Mutational analysis of a nanobody against a hemerythrin-like domain

A binder at this site must cover hydrophobic side chains while accommodating the charged groups beside them. The target, a hemerythrin-like domain-containing protein from Actinomycetes, presents a largely helical surface on which leucines and alanines lie among aspartates and arginines. All structures and binding effects here are computed predictions, not measurements.

Target sequence: MSTVDDITALILDDHAAFRRGFARLDDARDEQELLAIWEALALHLDIHAEAEEAILYPHLVKHGDDGEDETADAIGDHNKIRDAIAESKLHPVGSKPWWEAVGTARKENSEHLAEEEDEALPDFRRHASFDLRAELGQRWLTFYGEHKNGRDLPFRDKDPQGYVADHR

Starting nanobody (VHH, 120 residues): EVQLVESGGGVVQPGRSLRLSCAASGFPLGLYSMHWVRQAPGKGLEWIGNIQLFEPPDYNPSLKSLVTISRDDSTNTLYLQMNSLRAEDTAIYYCARGPYANGDGVLAYWGKGTLVTVSS

This is the structural model for those sequences.
């Protein structure tokens, strides 16, 4: 019976939810269902990216073996996902260009998750005590609680090299 | 410590409506899969529905037209609205916490329940 979740466990749970969310779009029965699934998934993706950028990546930049490169790549990946989400909103739900934008988000997210799970998260674990992981997990839950409706976050692209320089 | 406390039960006449509350403490309720489950006298557990992060509520198909699940994040409280109550809705009503976000898993934390009696 765990009372405090490890930030890496929370991140991995989100990653599984994203994979399931994209799969649900494949089974949607009409445009109303497509929109409902996509709006929820897109918001979750955007908030997840902001939470990683606020909570995980600062520690990775300072302490990871390859933290600066891993973070710059991740910010670039997040930008591509954010851009694809924004692009989807410019098109009628279910139209060809809508599916192209959603497909871009799906592809970029899939590649990003694999790299993070294989590289950045193990690097973070090598340098983070279990107490730190629990502390950051609490900050993660607090961040989500404050921002889960998305209205307080701009979801803007960040300059990967500038981000790294600012957190070095 | 995770705690869930249901309230709002009591005796109510058939055809009326009732709203149950579940006050949560020790965790931010809105980030977890939250469930209502009931148990009629002498019967097994019957799942009513859930609400989870970013998703609309999901309901037992047999109850969908009669119930609404909602939450208030500012008070960390889960709600069950029940309409057109019938004698067969007499039960102990429990709230339960499931996994973080949209995960699959068990309902690890339960309240003590609140009794609803639908009687003339």

Numbering is sequential along each chain and follows no antibody scheme. Every mutation is in the binder, and each trial starts from the incumbent, the best design so far.

1. Y32K alters a CDR1 tyrosine that grazes target D5 and L141, and F54M a CDR2 phenylalanine resting against target A40, L43, H44, I47 and K148. With this pair, predicted binding gets far worse. No reliable bound arrangement emerges. Losing either ring, or placing a charge near hydrophobic surface, could be responsible. The starting design is retained.

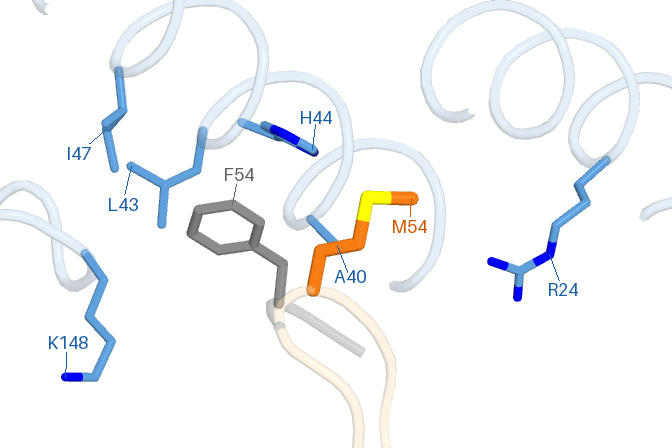
F54M laid onto the earlier pose near target L43, H44 and I47, with the old side chain gray, the new one orange and target residues blue. The close-ups each come from a single predicted structure, whose polar contacts are dashed; the text goes by what most predictions agree on, which may be fewer bonds.

2. Y100H changes a CDR3 tyrosine that contacts target L10, D13, D14 and L141 and hydrogen-bonds to D14 and W140. After this mutation, the predicted affinity is higher. Histidine keeps the L10 and D13 contacts and the D14 bond, and adds contact with target Y144 and a backbone hydrogen bond to D13. Binder D104 gains a salt bridge with target R20. The smaller polar ring probably fits better beside the aspartates. Y100H is carried forward.

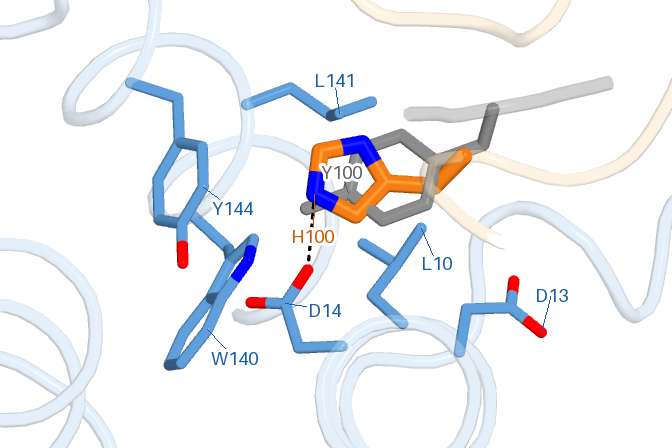
Y100H with target L10, D13, D14, W140 and Y144.

3. In CDR3, A101L enlarges an alanine lightly touching target D14, A17, R20 and H44, while N102Y replaces an asparagine hydrogen-bonded to target R20. In this variant, the interaction is expected to be disfavoured. Binder L101 reaches target L141 and Y144, and binder Y102 hydrogen-bonds to target D14 and H44. However, binder Y32 loses its hydrogen bond to target D5 and its packing against L141, suggesting that the added bulk displaces useful contacts. Neither mutation is kept.

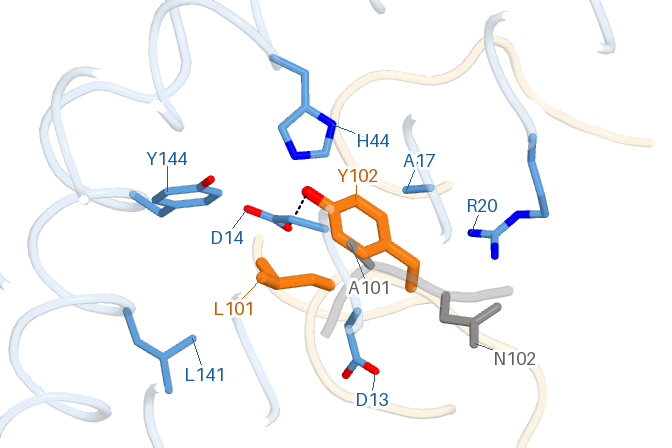
N102Y and A101L with target D14, H44, L141 and Y144.

4. F54T removes the ring lying against target L43, H44, I47 and Y144, and H100D replaces the histidine bonded to target D13 and D14. Compared with the incumbent, the pair is predicted to reduce affinity greatly. The binder docks differently, its T54 finding no stable partner and its D100 pairing with target R20. Lost hydrophobic burial and repulsion from the aspartates are both plausible causes. The incumbent stands.

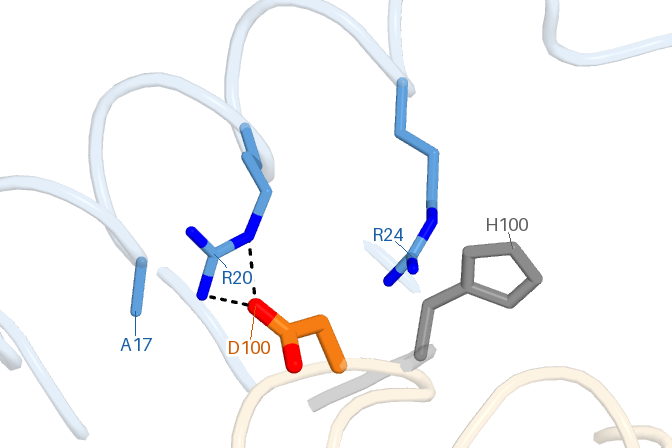
H100D near target A17, R20 and R24, with the old binder laid onto the new pose.

5. A101Y puts a ring where alanine skims target D14 and H44, and N102G removes the asparagine bonded to target R20. Following these mutations, the target is expected to be bound less well than by the incumbent. In a shifted pose, binder Y101 hydrogen-bonds to target W140 and meets Y144, while binder L31 and Y32 leave target L141. Bulk in this direction again seems to compete with CDR1, and both mutations are dropped.

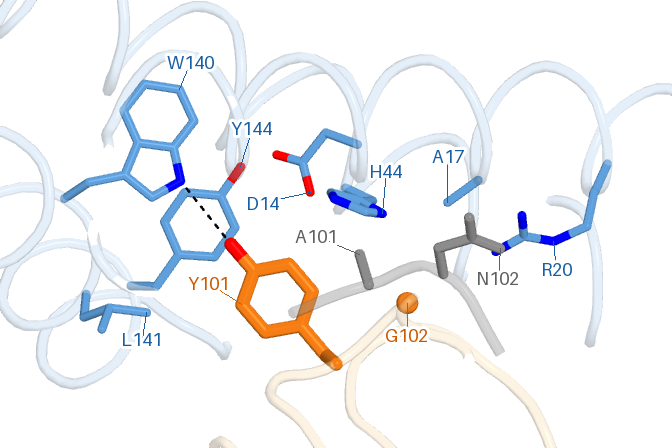
A101Y and N102G with target R20, W140, L141 and Y144.

6. Q52R and P56I in CDR2 accompany N102D and V106I in CDR3. Binder Q52 grazes target R20 and N102 bonds to it, while the other two lack stable contacts. For this combination, predicted binding stays about where it was. Binder D102 forms salt bridges with target R20 and R24, but R24 loses its bridge to binder E55 and lies near the positive binder R52. These effects may cancel, and the incumbent is unchanged.

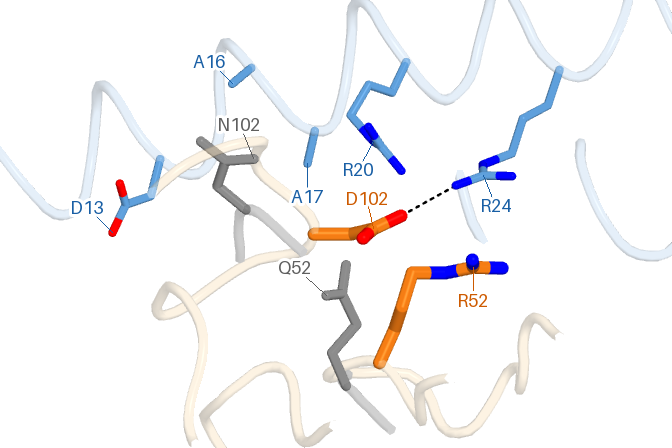
N102D and Q52R with target A17, R20 and R24.

7. A101Y alone replaces the alanine bordering target D14, A17, R20 and H44. After this mutation, the computed affinity is lower. Tyrosine hydrogen-bonds to target D14 and W140 and lies against Y144, but the pose shifts. Binder Y32 releases target D5 and L141, and binder H100 loses its backbone bond to target D13. These losses apparently outweigh the new bonds, so alanine stays.

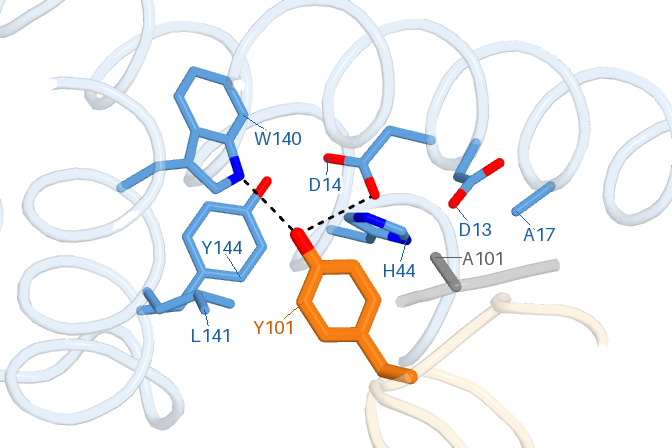
A101Y with target D13, D14, W140 and Y144.

8. Q52R and N102G change the glutamine that brushes target R20 and the asparagine bonded to it. In this variant, the interaction is predicted to be favoured. Binder G102 makes a backbone-to-backbone hydrogen bond with target D13, and binder L53, F54 and P56 gain contacts with target Y144, K148 and R24, respectively. Glycine may let the loop approach more closely, offsetting the placement of binder R52 near the like-charged target R20, though neither mutation is tested alone. Both join the incumbent.

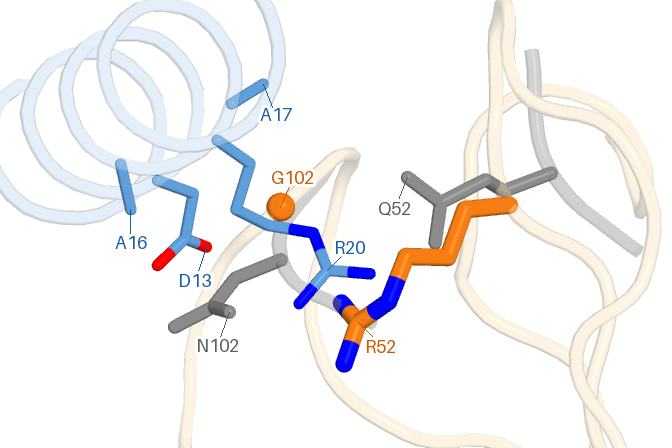
N102G and Q52R with target D13, A16, A17 and R20.

9. A101Y is applied to the new incumbent, whose alanine sits against target D14. The mutation is predicted to reduce affinity relative to that design. Tyrosine again bonds to target D14 and W140, while binder L31 and Y32 lose target L141 and the bond from Y32 to target D5 breaks. The apparent competition with CDR1 persists, and the mutation is discarded.

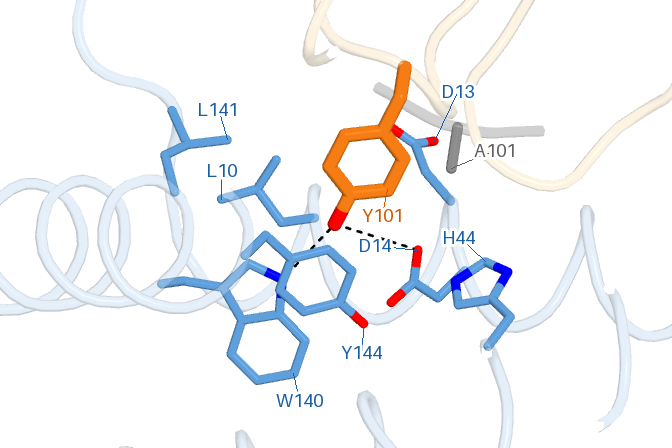
A101Y with target D14, W140, L141 and Y144.

10. P28T changes a CDR1 proline with no lasting target contact, alongside A101Y at the alanine touching target D14. Following this pair, the target is expected to be bound far more weakly. The contact changes resemble those of trial 9, now with a shifted pose, and do not explain the larger penalty. Losing proline's rigidity may loosen CDR1. The incumbent remains.

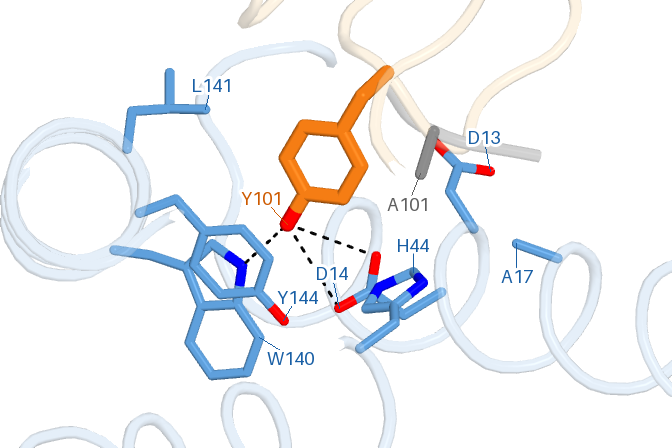
A101Y with target D14, H44, W140 and Y144.

11. D58E in CDR2 and G105R in CDR3 alter positions without stable contacts, while A101Y and G102N alter those engaging target D14 and D13. With these four, modelled binding stays roughly level. Binder Y101 reaches target W140, L141 and Y144, and CDR1 again loses contacts. Compensation may come from a salt bridge between binder R105 and target D13, or a hydrogen bond between binder N102 and target D14. None is adopted.

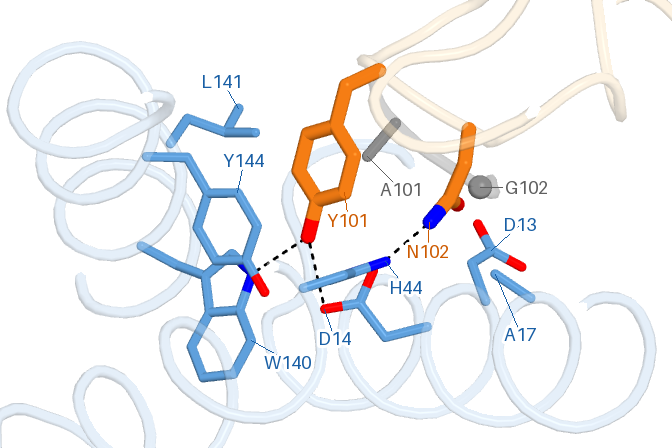
A101Y and G102N near target D13, D14 and W140, with the old binder laid onto the new pose.

12. V106I lengthens a CDR3 side chain that has no persistent contact with the target. After this mutation, the predicted affinity is about the same. Isoleucine also finds no partner, which probably explains the indifference, and valine is retained.

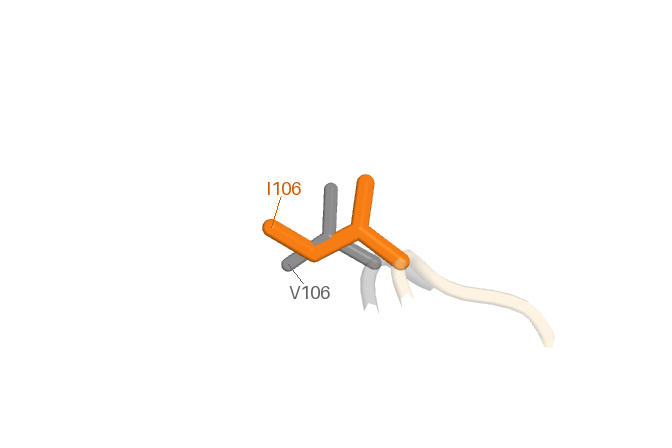
V106I, with no target residue close enough to be drawn.

13. R52Y and R97T remove arginines near target R20 and D5, respectively, while H100R and A101Y change the CDR3 residues engaging target D13 and D14. In this variant, the interaction is expected to be strongly disfavoured. Binder R100 forms a salt bridge with target D13 but lacks histidine's packing against L10 and Y144. The pose shifts, and binder E55 and G102 lose their links to target R20 and D13. Charge pairing seemingly cannot replace the close fit, although no single mutation can be blamed. All four are dropped.

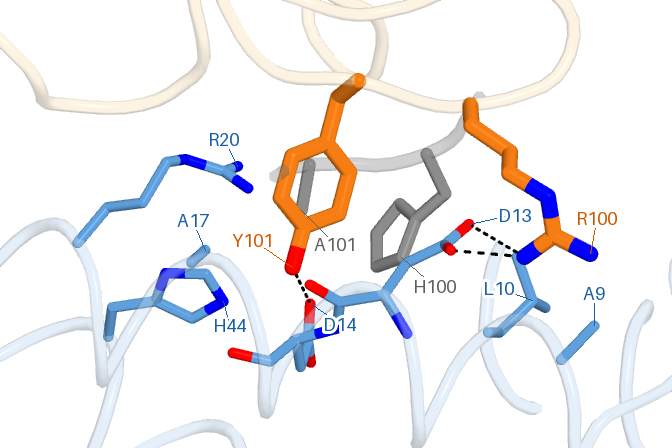
H100R and A101Y with target L10, D13, D14 and R20.

14. Y32I and Y109S remove tyrosines hydrogen-bonded to target D5 and T3, respectively. R52S shortens the arginine near target R20, and L53I reshapes the leucine against target Y144. For this set, predicted binding gets much worse. Binder I32 keeps target L141, but binder S52 and S109 have no stable partners and I53 only grazes target K148. That lysine also loses its salt bridge to binder framework residue D73. The losses probably accumulate, and the incumbent stands.

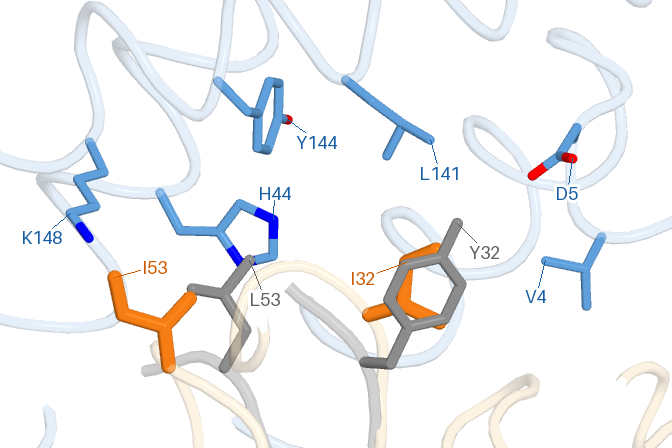
Y32I and L53I with target D5, L141, Y144 and K148.

15. G30D and R52E put acids at positions near target K148 and R20. A101M replaces the alanine against target D14, and G102D the glycine bonded to target D13. Compared with the incumbent, the set is predicted to reduce affinity sharply. The first two acids form salt bridges with those neighbours, and methionine contacts target D13, D14 and H44. However, binder D102 sits against the like-charged target D13 without the backbone bond, and binder Y32 loses target L141. These costs may dominate, and nothing is kept.

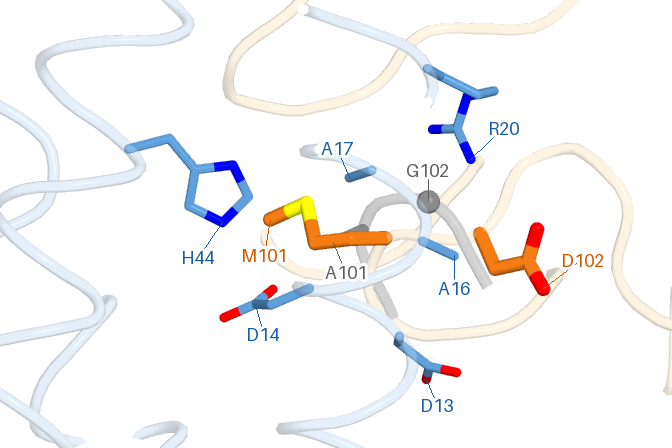
A101M and G102D with target D13, D14, R20 and H44.

16. P28N and V106P change residues lacking stable contacts, P56I a proline against target R24, and G102N the glycine bonded to target D13. Following these mutations, the target is expected to be bound less well. Binder N28 and N102 hydrogen-bond to target K148 and D14, and binder I56 spreads across target R24, E33, A36 and I37. Yet the pose shifts, separating binder Y32 from target D5 and L141, which may cost more than is gained. The incumbent is retained.

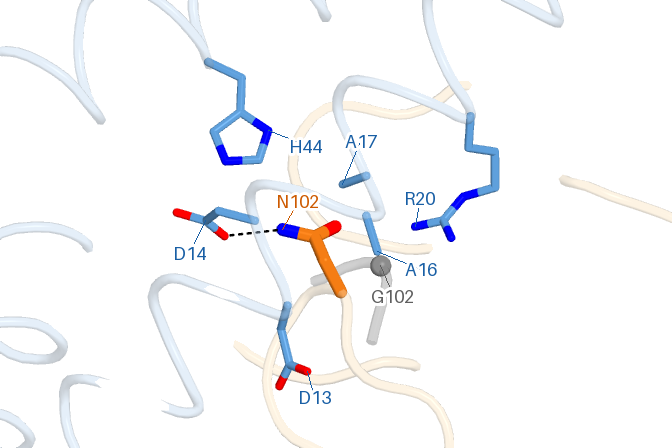
G102N with target D13, D14 and A17.

17. Y32M replaces the tyrosine engaging target D5 and L141, and A101Y the alanine against target D14. S33E in CDR1 and G98A in CDR3 alter positions without lasting contacts. After these mutations, the predicted affinity is higher. Binder Y101 now lies on target L12, D13 and A16, with a backbone hydrogen bond to D13, and binder M32 keeps target L141. Binder H100 gives up target D14 and Y144 but gains A9 and a bond to D5. Binder E55 gains a bridge to target R24, while binder G102 loses its backbone bond. The accompanying mutations may steer the tyrosine to a surface where it no longer competes with CDR1, though their roles are not separated. All four are kept.

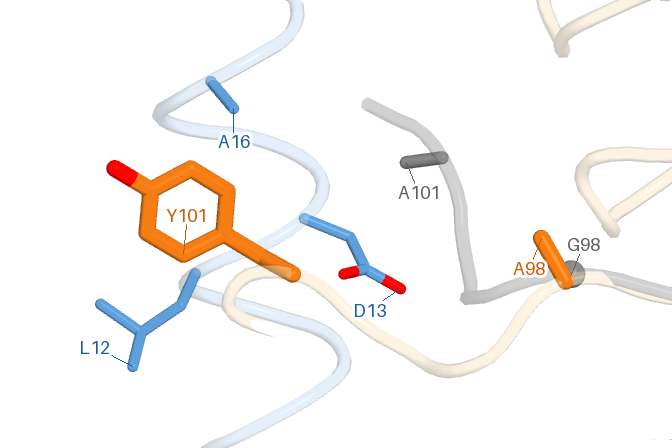
A101Y and G98A near target L12, D13 and A16, with the old binder laid onto the new pose.

The best design is that of trial 17. It carries Y32M, S33E, Q52R, G98A, Y100H, A101Y and N102G, and is predicted to bind far better than the starting nanobody, with a confidently modelled interface.

Final sequence: EVQLVESGGGVVQPGRSLRLSCAASGFPLGLMEMHWVRQAPGKGLEWIGNIRLFEPPDYNPSLKSLVTISRDDSTNTLYLQMNSLRAEDTAIYYCARAPHYGGDGVLAYWGKGTLVTVSS

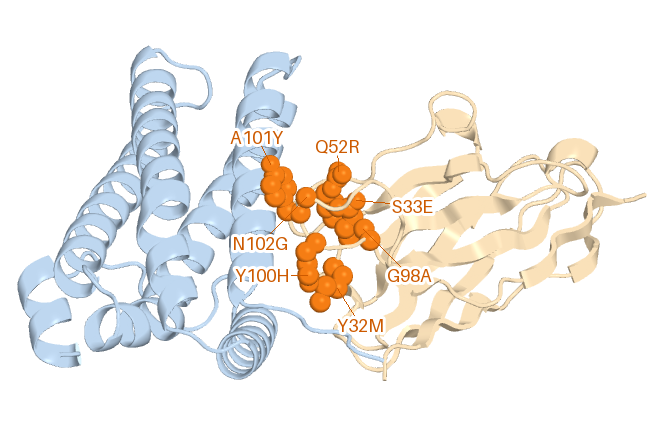
The final complex, with the target pale blue, the binder pale orange and side chains that differ from the start as orange spheres.

The predictions favour hydrophobic coverage by CDR1 and CDR2: binder P28, L31 and M32 on target L141, binder L31 and L53 on target Y144, and binder F54 on target L43, H44 and K148. In CDR3, they favour a compact polar ring at 100 that hydrogen-bonds to the target's aspartates, and glycine at 102, adopted together with R52. Tyrosine at 101 accompanies a gain only when it lies along target L12, D13 and A16. Polar partners complete the interface, pairing binder E55 with target R20 and R24, binder D73 with target K148, binder R97 with target D5, and binder Y109 with target T3.

The predictions argue against bulk at binder 101 that points toward target W140 and Y144 and dislodges CDR1. On the weaker evidence of combined mutations, they also disfavour removing binder F54 or P28 and placing an acid against target D13. New hydrogen bonds and salt bridges seldom improve predicted binding when existing packing is lost to make them.